# Substitutions in a minibinder against a bacterial DUF1801 protein

The target is a bacterial DUF1801 domain-containing protein.

Target sequence: MSRLMIFERSVVRAPAVDEWMRRQSSELGTIARRWFAVMRACGSDVRELLHDGHPTACVGGAAFCYVNAFKRHVNVGFYLGAELDDPDNLLQGDGKFMRHVKVRPDEPVHAKALENLIKAAYADMRKRSES

Starting binder sequence: DDDDDFDDFRIDFRRFRNIGSMDEAMAVLARAALRIVGDPDSPKTRAEFKAIIRRIAKAFGYDYDDEDIEDVARSLLAAAKAERRRRRRRDDDD

Structure prediction before any mutation:
Amino acid sequence: MSRLMIFERSVVRAPAVDEWMRRQSSELGTIARRWFAVMRACGSDVRELLHDGHPTACVGGAAFCYVNAFKRHVNVGFYLGAELDDPDNLLQGDGKFMRHVKVRPDEPVHAKALENLIKAAYADMRKRSES
Amino acid sequence: DDDDDFDDFRIDFRRFRNIGSMDEAMAVLARAALRIVGDPDSPKTRAEFKAIIRRIAKAFGYDYDDEDIEDVARSLLAAAKAERRRRRRRDDDD
Repeated sequence: MSRLMIFERSVVRAPAVDEWMRRQSSELGTIARRWFAVMRACGSDVRELLHDGHPTACVGGAAFCYVNAFKRHVNVGFYLGAELDDPDNLLQGDGKFMRHVKVRPDEPVHAKALENLIKAAYADMRKRSES
Repeated sequence: DDDDDFDDFRIDFRRFRNIGSMDEAMAVLARAALRIVGDPDSPKTRAEFKAIIRRIAKAFGYDYDDEDIEDVARSLLAAAKAERRRRRRRDDDD
């Protein structure tokens, strides 16, 4: 797999992403909307699409984060998570590049740390996409 | 013949090499689940589908852990079971 995932079909606001959010359970949908909203808010240059059946956020065409809902949790995904500084040790997984953070309705998440991690992923990917 | 049932849903992973997305690969797997003879939710079938899903996720770069894989397998097989029940109801109404 290529290190950067480029999606030229990404758009400013994708109806398919909004539809996906509505299909989730109330609890998981609330979590997914919250963290995708953080991704959307990273910059006016953020674009999105539904990729592999889940919402994906991009900058400069390159995907930096996604949300995906499972039965009892949401994964907040990081396309180049392996290359991010992770000072609060949030990142899970052992993929070549991808990492994720699991967010569950019944478990607290370090919300500020996760927000900062998403913003860092955006900044990192924006820098890579400008090259 | 349980071995024959197992062989009916074997997936040639080489076919997935030409599929461009995990979504497409999952659709192929969902169609295969509809052809299972017997209970798609058997422990043997769940284990087989988990192994295939793990390979697919890795091939497309996703870092799914065991919980993620279990959830995907359960959802896929439950959907297949429900669709087969729905098809039997339509046939009974004829």

Every structure and every effect on binding described here comes from computation rather than experiment.

## Helix 4, helix 2 and the loop before helix 4

Trial 1. In binder helix 4, E67 rests against target H73 and forms a salt bridge with target R104, while V72 contacts target F70. What do E67K and V72N do together?

Prediction: The variant ranks far worse than the parent, the best design so far, which here is the starting binder. No reliable bound arrangement emerges. Lysine probably repels R104, and asparagine is a poor hydrophobic partner for F70, but either could be responsible.

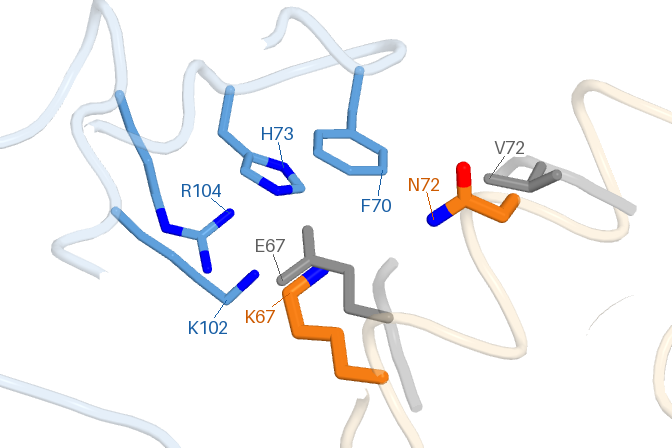
E67K and V72N overlaid on the parent's pose near target F70, H73 and R104, with old side chains in gray, new ones in orange and target residues in blue. Throughout, dashed lines are the polar contacts of just the one model drawn; the text counts only contacts that most of the models share.

Trial 2. Binder M22 and D23, in helix 2, each touch target D52 and hydrogen-bond to it through the backbone. How does the design fare with M22H and D23R?

Prediction: Predicted affinity is much lower. H22 still touches D52, but both backbone hydrogen bonds disappear and R23 finds no lasting partner. Arginine might seem a natural match for aspartate, yet no salt bridge forms, and the lost bonds may explain the drop.

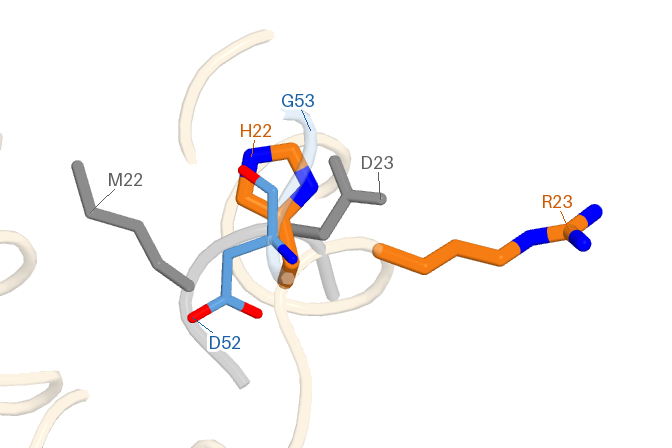
M22H and D23R beside target D52 and G53.

Trial 3. Binder D65, in the loop before helix 4, forms a salt bridge with K102 on a target strand. What follows from D65N?

Prediction: This is a far poorer predicted binder, with no dependable placement on the target. Asparagine keeps roughly the size and shape of aspartate, so the missing negative charge is the likely cause.

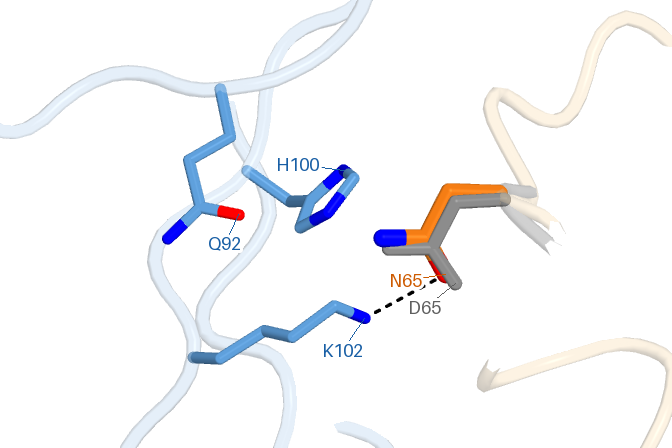
D65N with target Q92, H100 and K102.

Trial 4. Binder Y62, in the same loop, hydrogen-bonds to target D52 and lies against target D52, H54, Y66 and M98. Binder V72 contacts target F70. What is the effect of Y62N with V72Y?

Prediction: The pair ranks worse. N62 only grazes D52, and Y72 makes little contact with F70 despite its ring. Binder D65, E67 and D71 pick up contacts that do not compensate. Losing the broad aromatic surface at 62 plausibly matters, though V72Y may contribute.

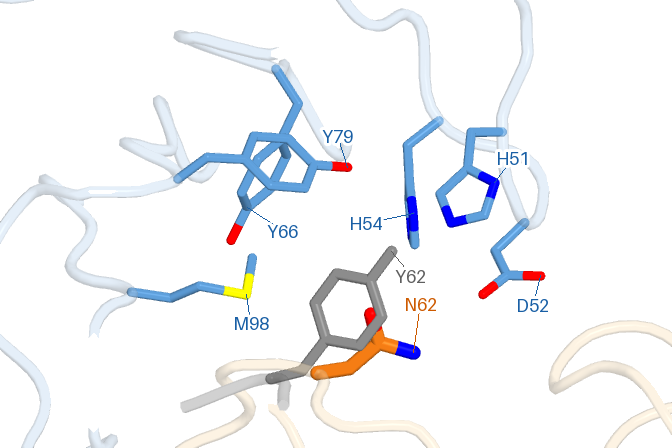
Y62N among target D52, H54, Y66 and M98.

Trial 5. Binder M22 meets target D52 through packing and a backbone hydrogen bond. Does M22F alter the ranking?

Prediction: The ranking is about the same, and the parent stays. F22 keeps both interactions. Elsewhere, binder Y64 gains a hydrogen bond to target H54, and binder D63 loses touch with target G93. The ring seems to offer D52 little that methionine does not.

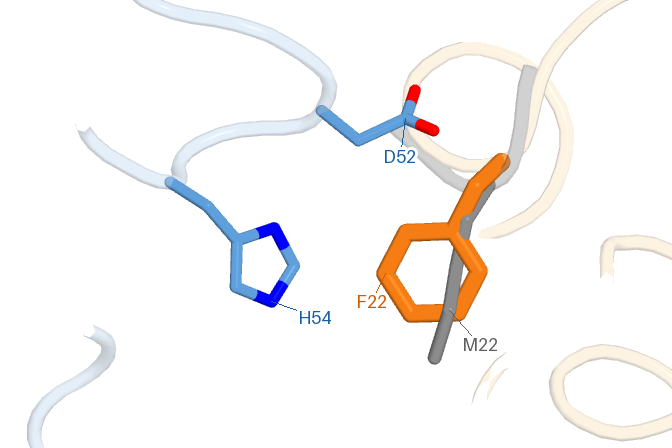
M22F near target D52 and H54.

Trial 6. Binder Y62 covers target D52, H54, Y66 and M98 and hydrogen-bonds to D52. What happens with the larger ring of Y62W?

Prediction: Predicted affinity is essentially unchanged, so tyrosine is retained. W62 preserves those interactions and also reaches target H51 and Y79, while binder M22 stops packing against D52. The site appears to accept either aromatic hydrogen-bond donor without rewarding the extra surface.

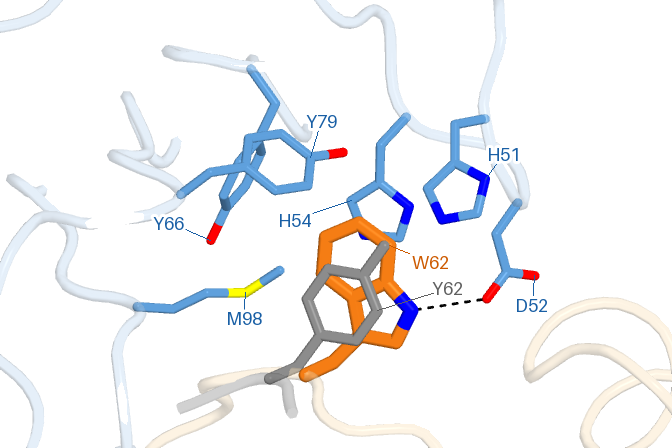
Y62W among target H51, D52, H54, Y66, Y79 and M98.

Trial 7. Binder S21, in the loop before helix 2, only brushes target D52, while M22 touches it and makes a backbone hydrogen bond. How do S21K and M22N compare with the parent?

Prediction: They give a poorer predicted binder. K21 contacts target G53 and hydrogen-bonds to target N68, but N22 has no steady partner. Binder R17 and N18 now engage D52, while binder D23 loses its packing there and Y62 loses both its D52 hydrogen bond and its contact with target H54. The interface seems to shift to a less favorable arrangement.

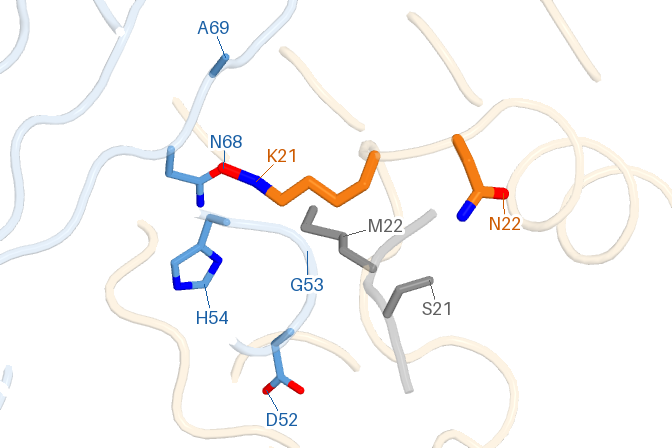
S21K and M22N near target D52, G53 and N68, with the parent overlaid on the variant's pose.

## The binder loop and its neighbors along the target strands

Trial 8. Binder D63 lies against target G93, M98, R99 and H100, and hydrogen-bonds to both the backbone and side chain of H100. What does D63S do?

Prediction: Predicted affinity is higher, and this variant becomes the parent. S63 still touches G93 and makes two hydrogen bonds to H100, with less packing overall. A small hydroxyl side chain may supply the useful bonding without the cost of partly burying a charge.

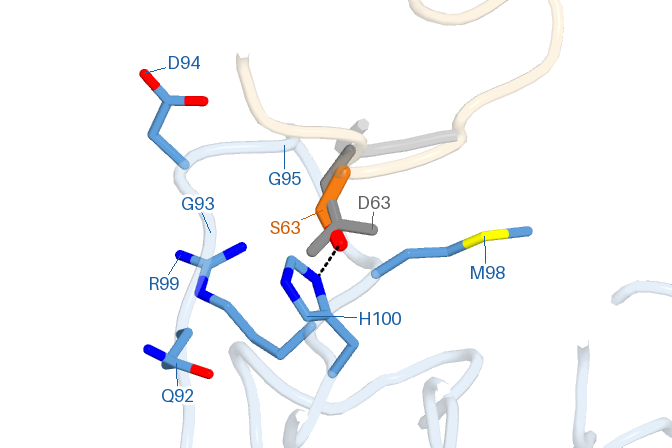
D63S beside target G93, M98, R99 and H100.

Trial 9. Binder S63 touches target G93 and hydrogen-bonds twice to target H100. Where does S63L rank?

Prediction: It ranks far worse. L63 packs against target G93, M98, R99 and H100, but both hydrogen bonds are gone. Binder D65 gains a bond to H100, while binder D23 and Y62 lose theirs to target D52. Polar bonding apparently matters more here than added packing, and leucine's bulk may displace its neighbors.

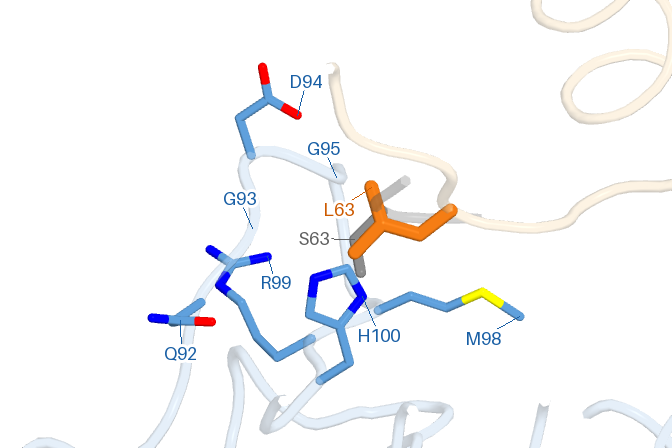
S63L beside target G93, M98, R99 and H100.

Trial 10. Binder D65 pairs with the positive charge of target K102. What is the result of D65L?

Prediction: Predicted affinity is far lower, and the model cannot place the binder with confidence. Polar asparagine and hydrophobic leucine give the same outcome, which strengthens the inference that this position needs a negative charge.

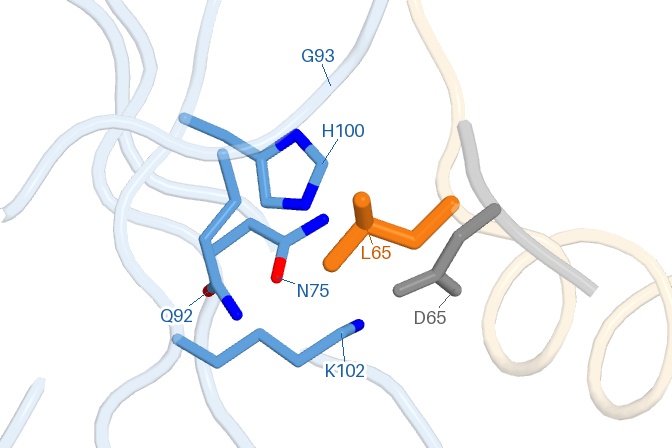
D65L overlaid on the parent's pose near target H100 and K102.

Trial 11. Binder G61, in the loop, makes only glancing contact with target M98. Binder D71, in helix 4, rests on target F70 and K71 and hydrogen-bonds to the K71 backbone. What do G61R and D71H bring?

Prediction: The result is a much poorer predicted binder whose position on the target is uncertain. Replacing glycine may strain the loop, and histidine may not reproduce the aspartate's backbone bond. Both add bulk near a target with many basic residues, and their effects cannot be separated.

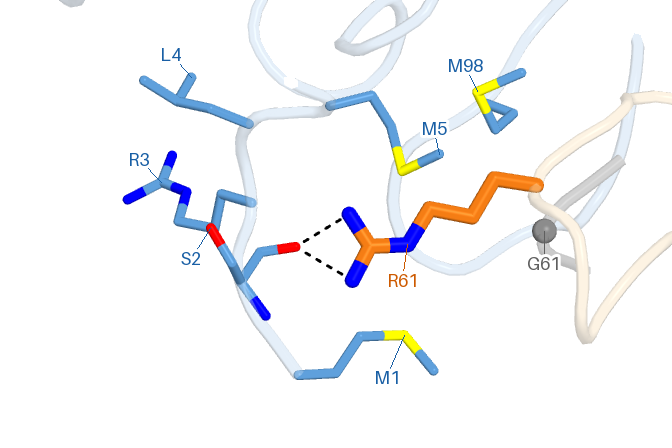
G61R with target M98 and the target's N-terminal residues M1 to M5.

Trial 12. Binder D68, in helix 4, contacts target F70, hydrogen-bonds to target H73 and N75, and forms a salt bridge with target K102. How does D68L fare?

Prediction: The design ranks far worse and has no well-defined binding mode. Leucine could suit F70, but its side chain cannot make the hydrogen bonds or the salt bridge. That polar network is probably the main contribution of D68.

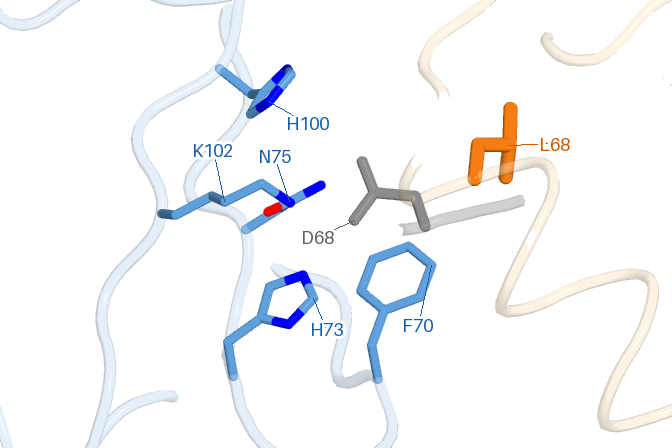
D68L overlaid on the parent's pose among target F70, H73, N75 and K102.

Trial 13. In the current parent, binder Y62 hydrogen-bonds to target D52 and H54 and packs against both, as well as target Y66 and M98. What does Y62R change?

Prediction: Predicted affinity is lower. R62 touches H54 and hydrogen-bonds to target Y79 and the backbone of target H51, but gives up D52, Y66 and M98. Again, an arginine near D52 yields no salt bridge. Taken with the tryptophan and asparagine variants, this suggests that a broad ring fits the site best.

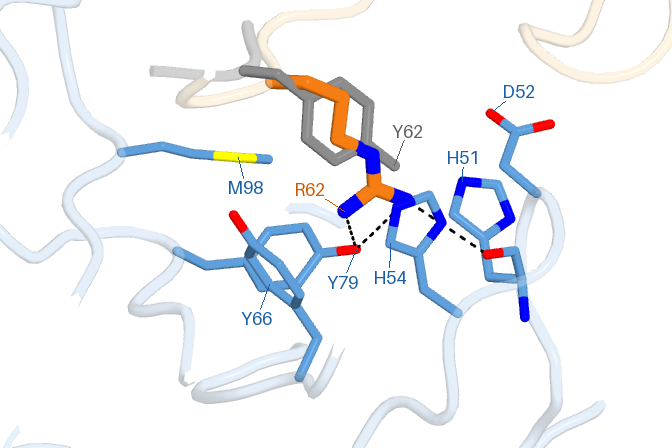
Y62R among target H51, D52, H54, Y66, Y79 and M98.

Trial 14. Binder M22 contacts target D52, including a backbone hydrogen bond, and binder D68 engages target F70, H73, N75 and K102. What comes of M22T with D68H?

Prediction: This variant is a far poorer predicted binder, and no trustworthy complex forms. Histidine can hydrogen-bond, but it is bulkier than aspartate and offers K102 no negative charge. The D68L result makes position 68 the stronger suspect, although M22T is not tested alone.

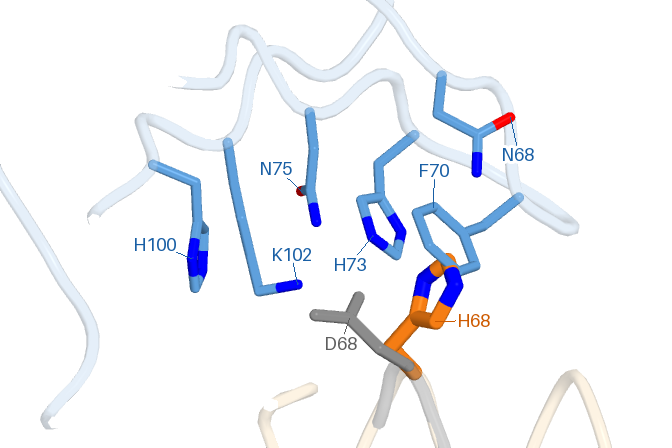
D68H overlaid on the parent's pose near target F70, H73, N75 and K102.

Trial 15. Binder S21 sits at the fringe of target D52, and binder S63 touches target G93 and bonds to target H100. How does the combination of S21K and S63R rank?

Prediction: It ranks much worse, with the binding geometry unresolved. Arginine may be too large for the serine's site and could be repelled by target R99. S21K also appears in the poorer variant of trial 7, so it may share the blame.

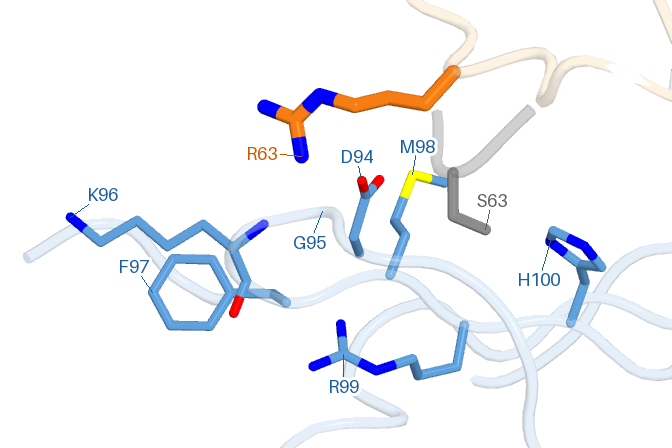
S63R near target D94, M98, R99 and H100.

Trial 16. Binder S63 bonds to target H100, while neighboring Y64 hydrogen-bonds to target N68 and lies against target F70. What is the effect of S63Q and Y64E?

Prediction: Predicted affinity is far lower, and the docking is unreliable. Glutamine is polar but may be too long to bond as serine does, and glutamate removes the ring that meets F70. Either change could account for the result.

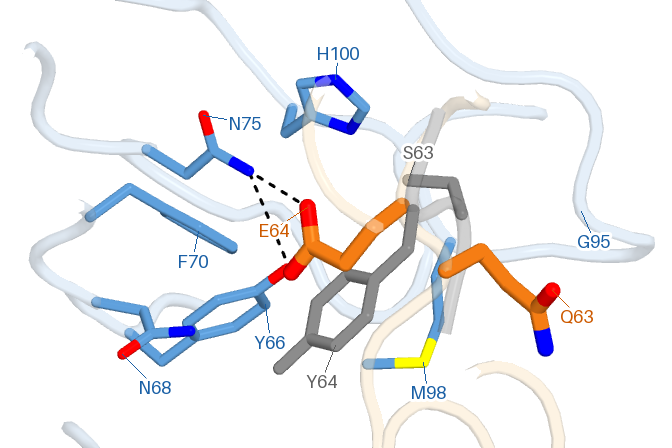
S63Q and Y64E near target N68, F70 and H100.

## Helices 2 and 3

Trial 17. Binder M22 and D23 both touch target D52 and make backbone hydrogen bonds to it. D23 also bonds to the backbone of target G53, and its negative charge lies close to that of D52. What do M22Y and D23E do?

Prediction: The pair gives a better predicted binder and becomes the parent. Y22 packs against D52 without the backbone bond. E23 keeps its packing and backbone bond, remains near the like charge, and loses the G53 bond. These contacts do not explain the gain. Glutamate's greater helix propensity might help, but neither substitution can be credited alone.

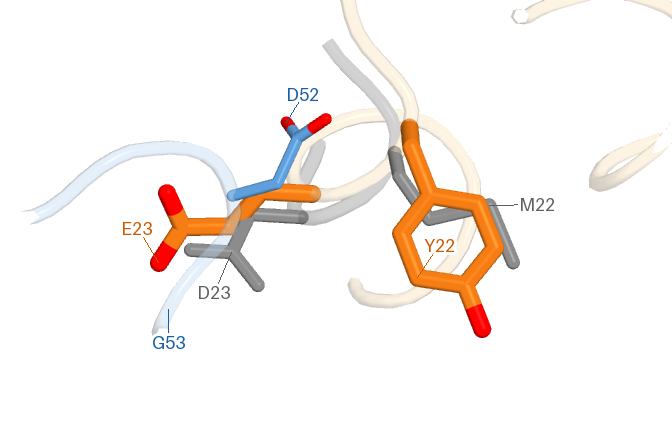
M22Y and D23E beside target D52 and G53.

Trial 18. Binder E48, in helix 3, has no persistent contact with the target. What does E48A do?

Prediction: The variant ranks about level with the parent, which is kept. A48 makes no steady contact either, consistent with a position outside the interface.

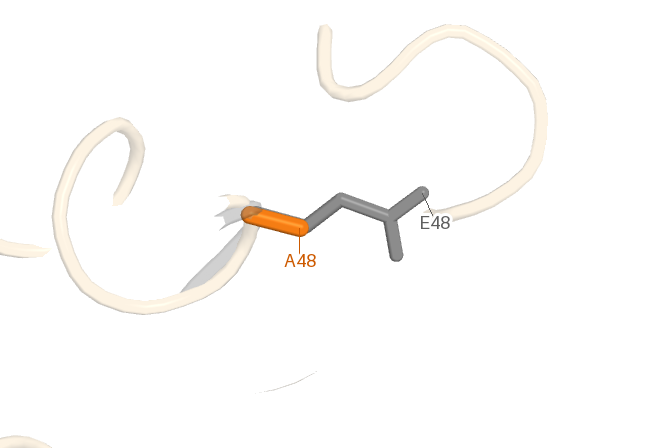
E48A, with no target residue close enough to be drawn.

## What the target wants from a binder

The best design is the parent from trial 17, which carries M22Y, D23E and D63S. It ranks better than the starting binder, and its interface is modelled with confidence.

Final binder sequence: DDDDDFDDFRIDFRRFRNIGSYEEAMAVLARAALRIVGDPDSPKTRAEFKAIIRRIAKAFGYSYDDEDIEDVARSLLAAAKAERRRRRRRDDDD

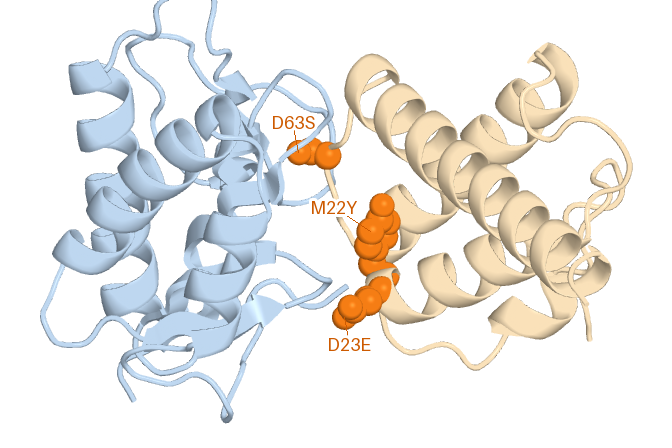
The final complex, with the target in pale blue, the binder in pale orange and side chains that differ from the start as orange spheres.

The predictions favor an interface carried by binder loop positions 62 to 65 and the adjoining part of helix 4. Aspartates at 65 and 68 pair with target K102, and binder D68 also bonds to target H73 and N75. Position 62 suits tyrosine or tryptophan against target D52, H54, Y66 and M98. Position 63 suits a small polar residue that bonds to target H100, with serine the best of those tried.

The predictions also favor keeping binder Y64, D71 and V72 around target F70, and binder E67 opposite target R104, although these are changed only in pairs. In helix 2, the preferred combination is Y22 with E23, which keeps a backbone hydrogen bond to target D52.

The changes to avoid, on these predictions, are removing the charge at 65 or 68, putting a bulky side chain at 63, and giving up the ring at 62. Added positive charge is also unpromising: every variant that introduces lysine or arginine ranks worse, even when the new residue lies near the acidic target D52.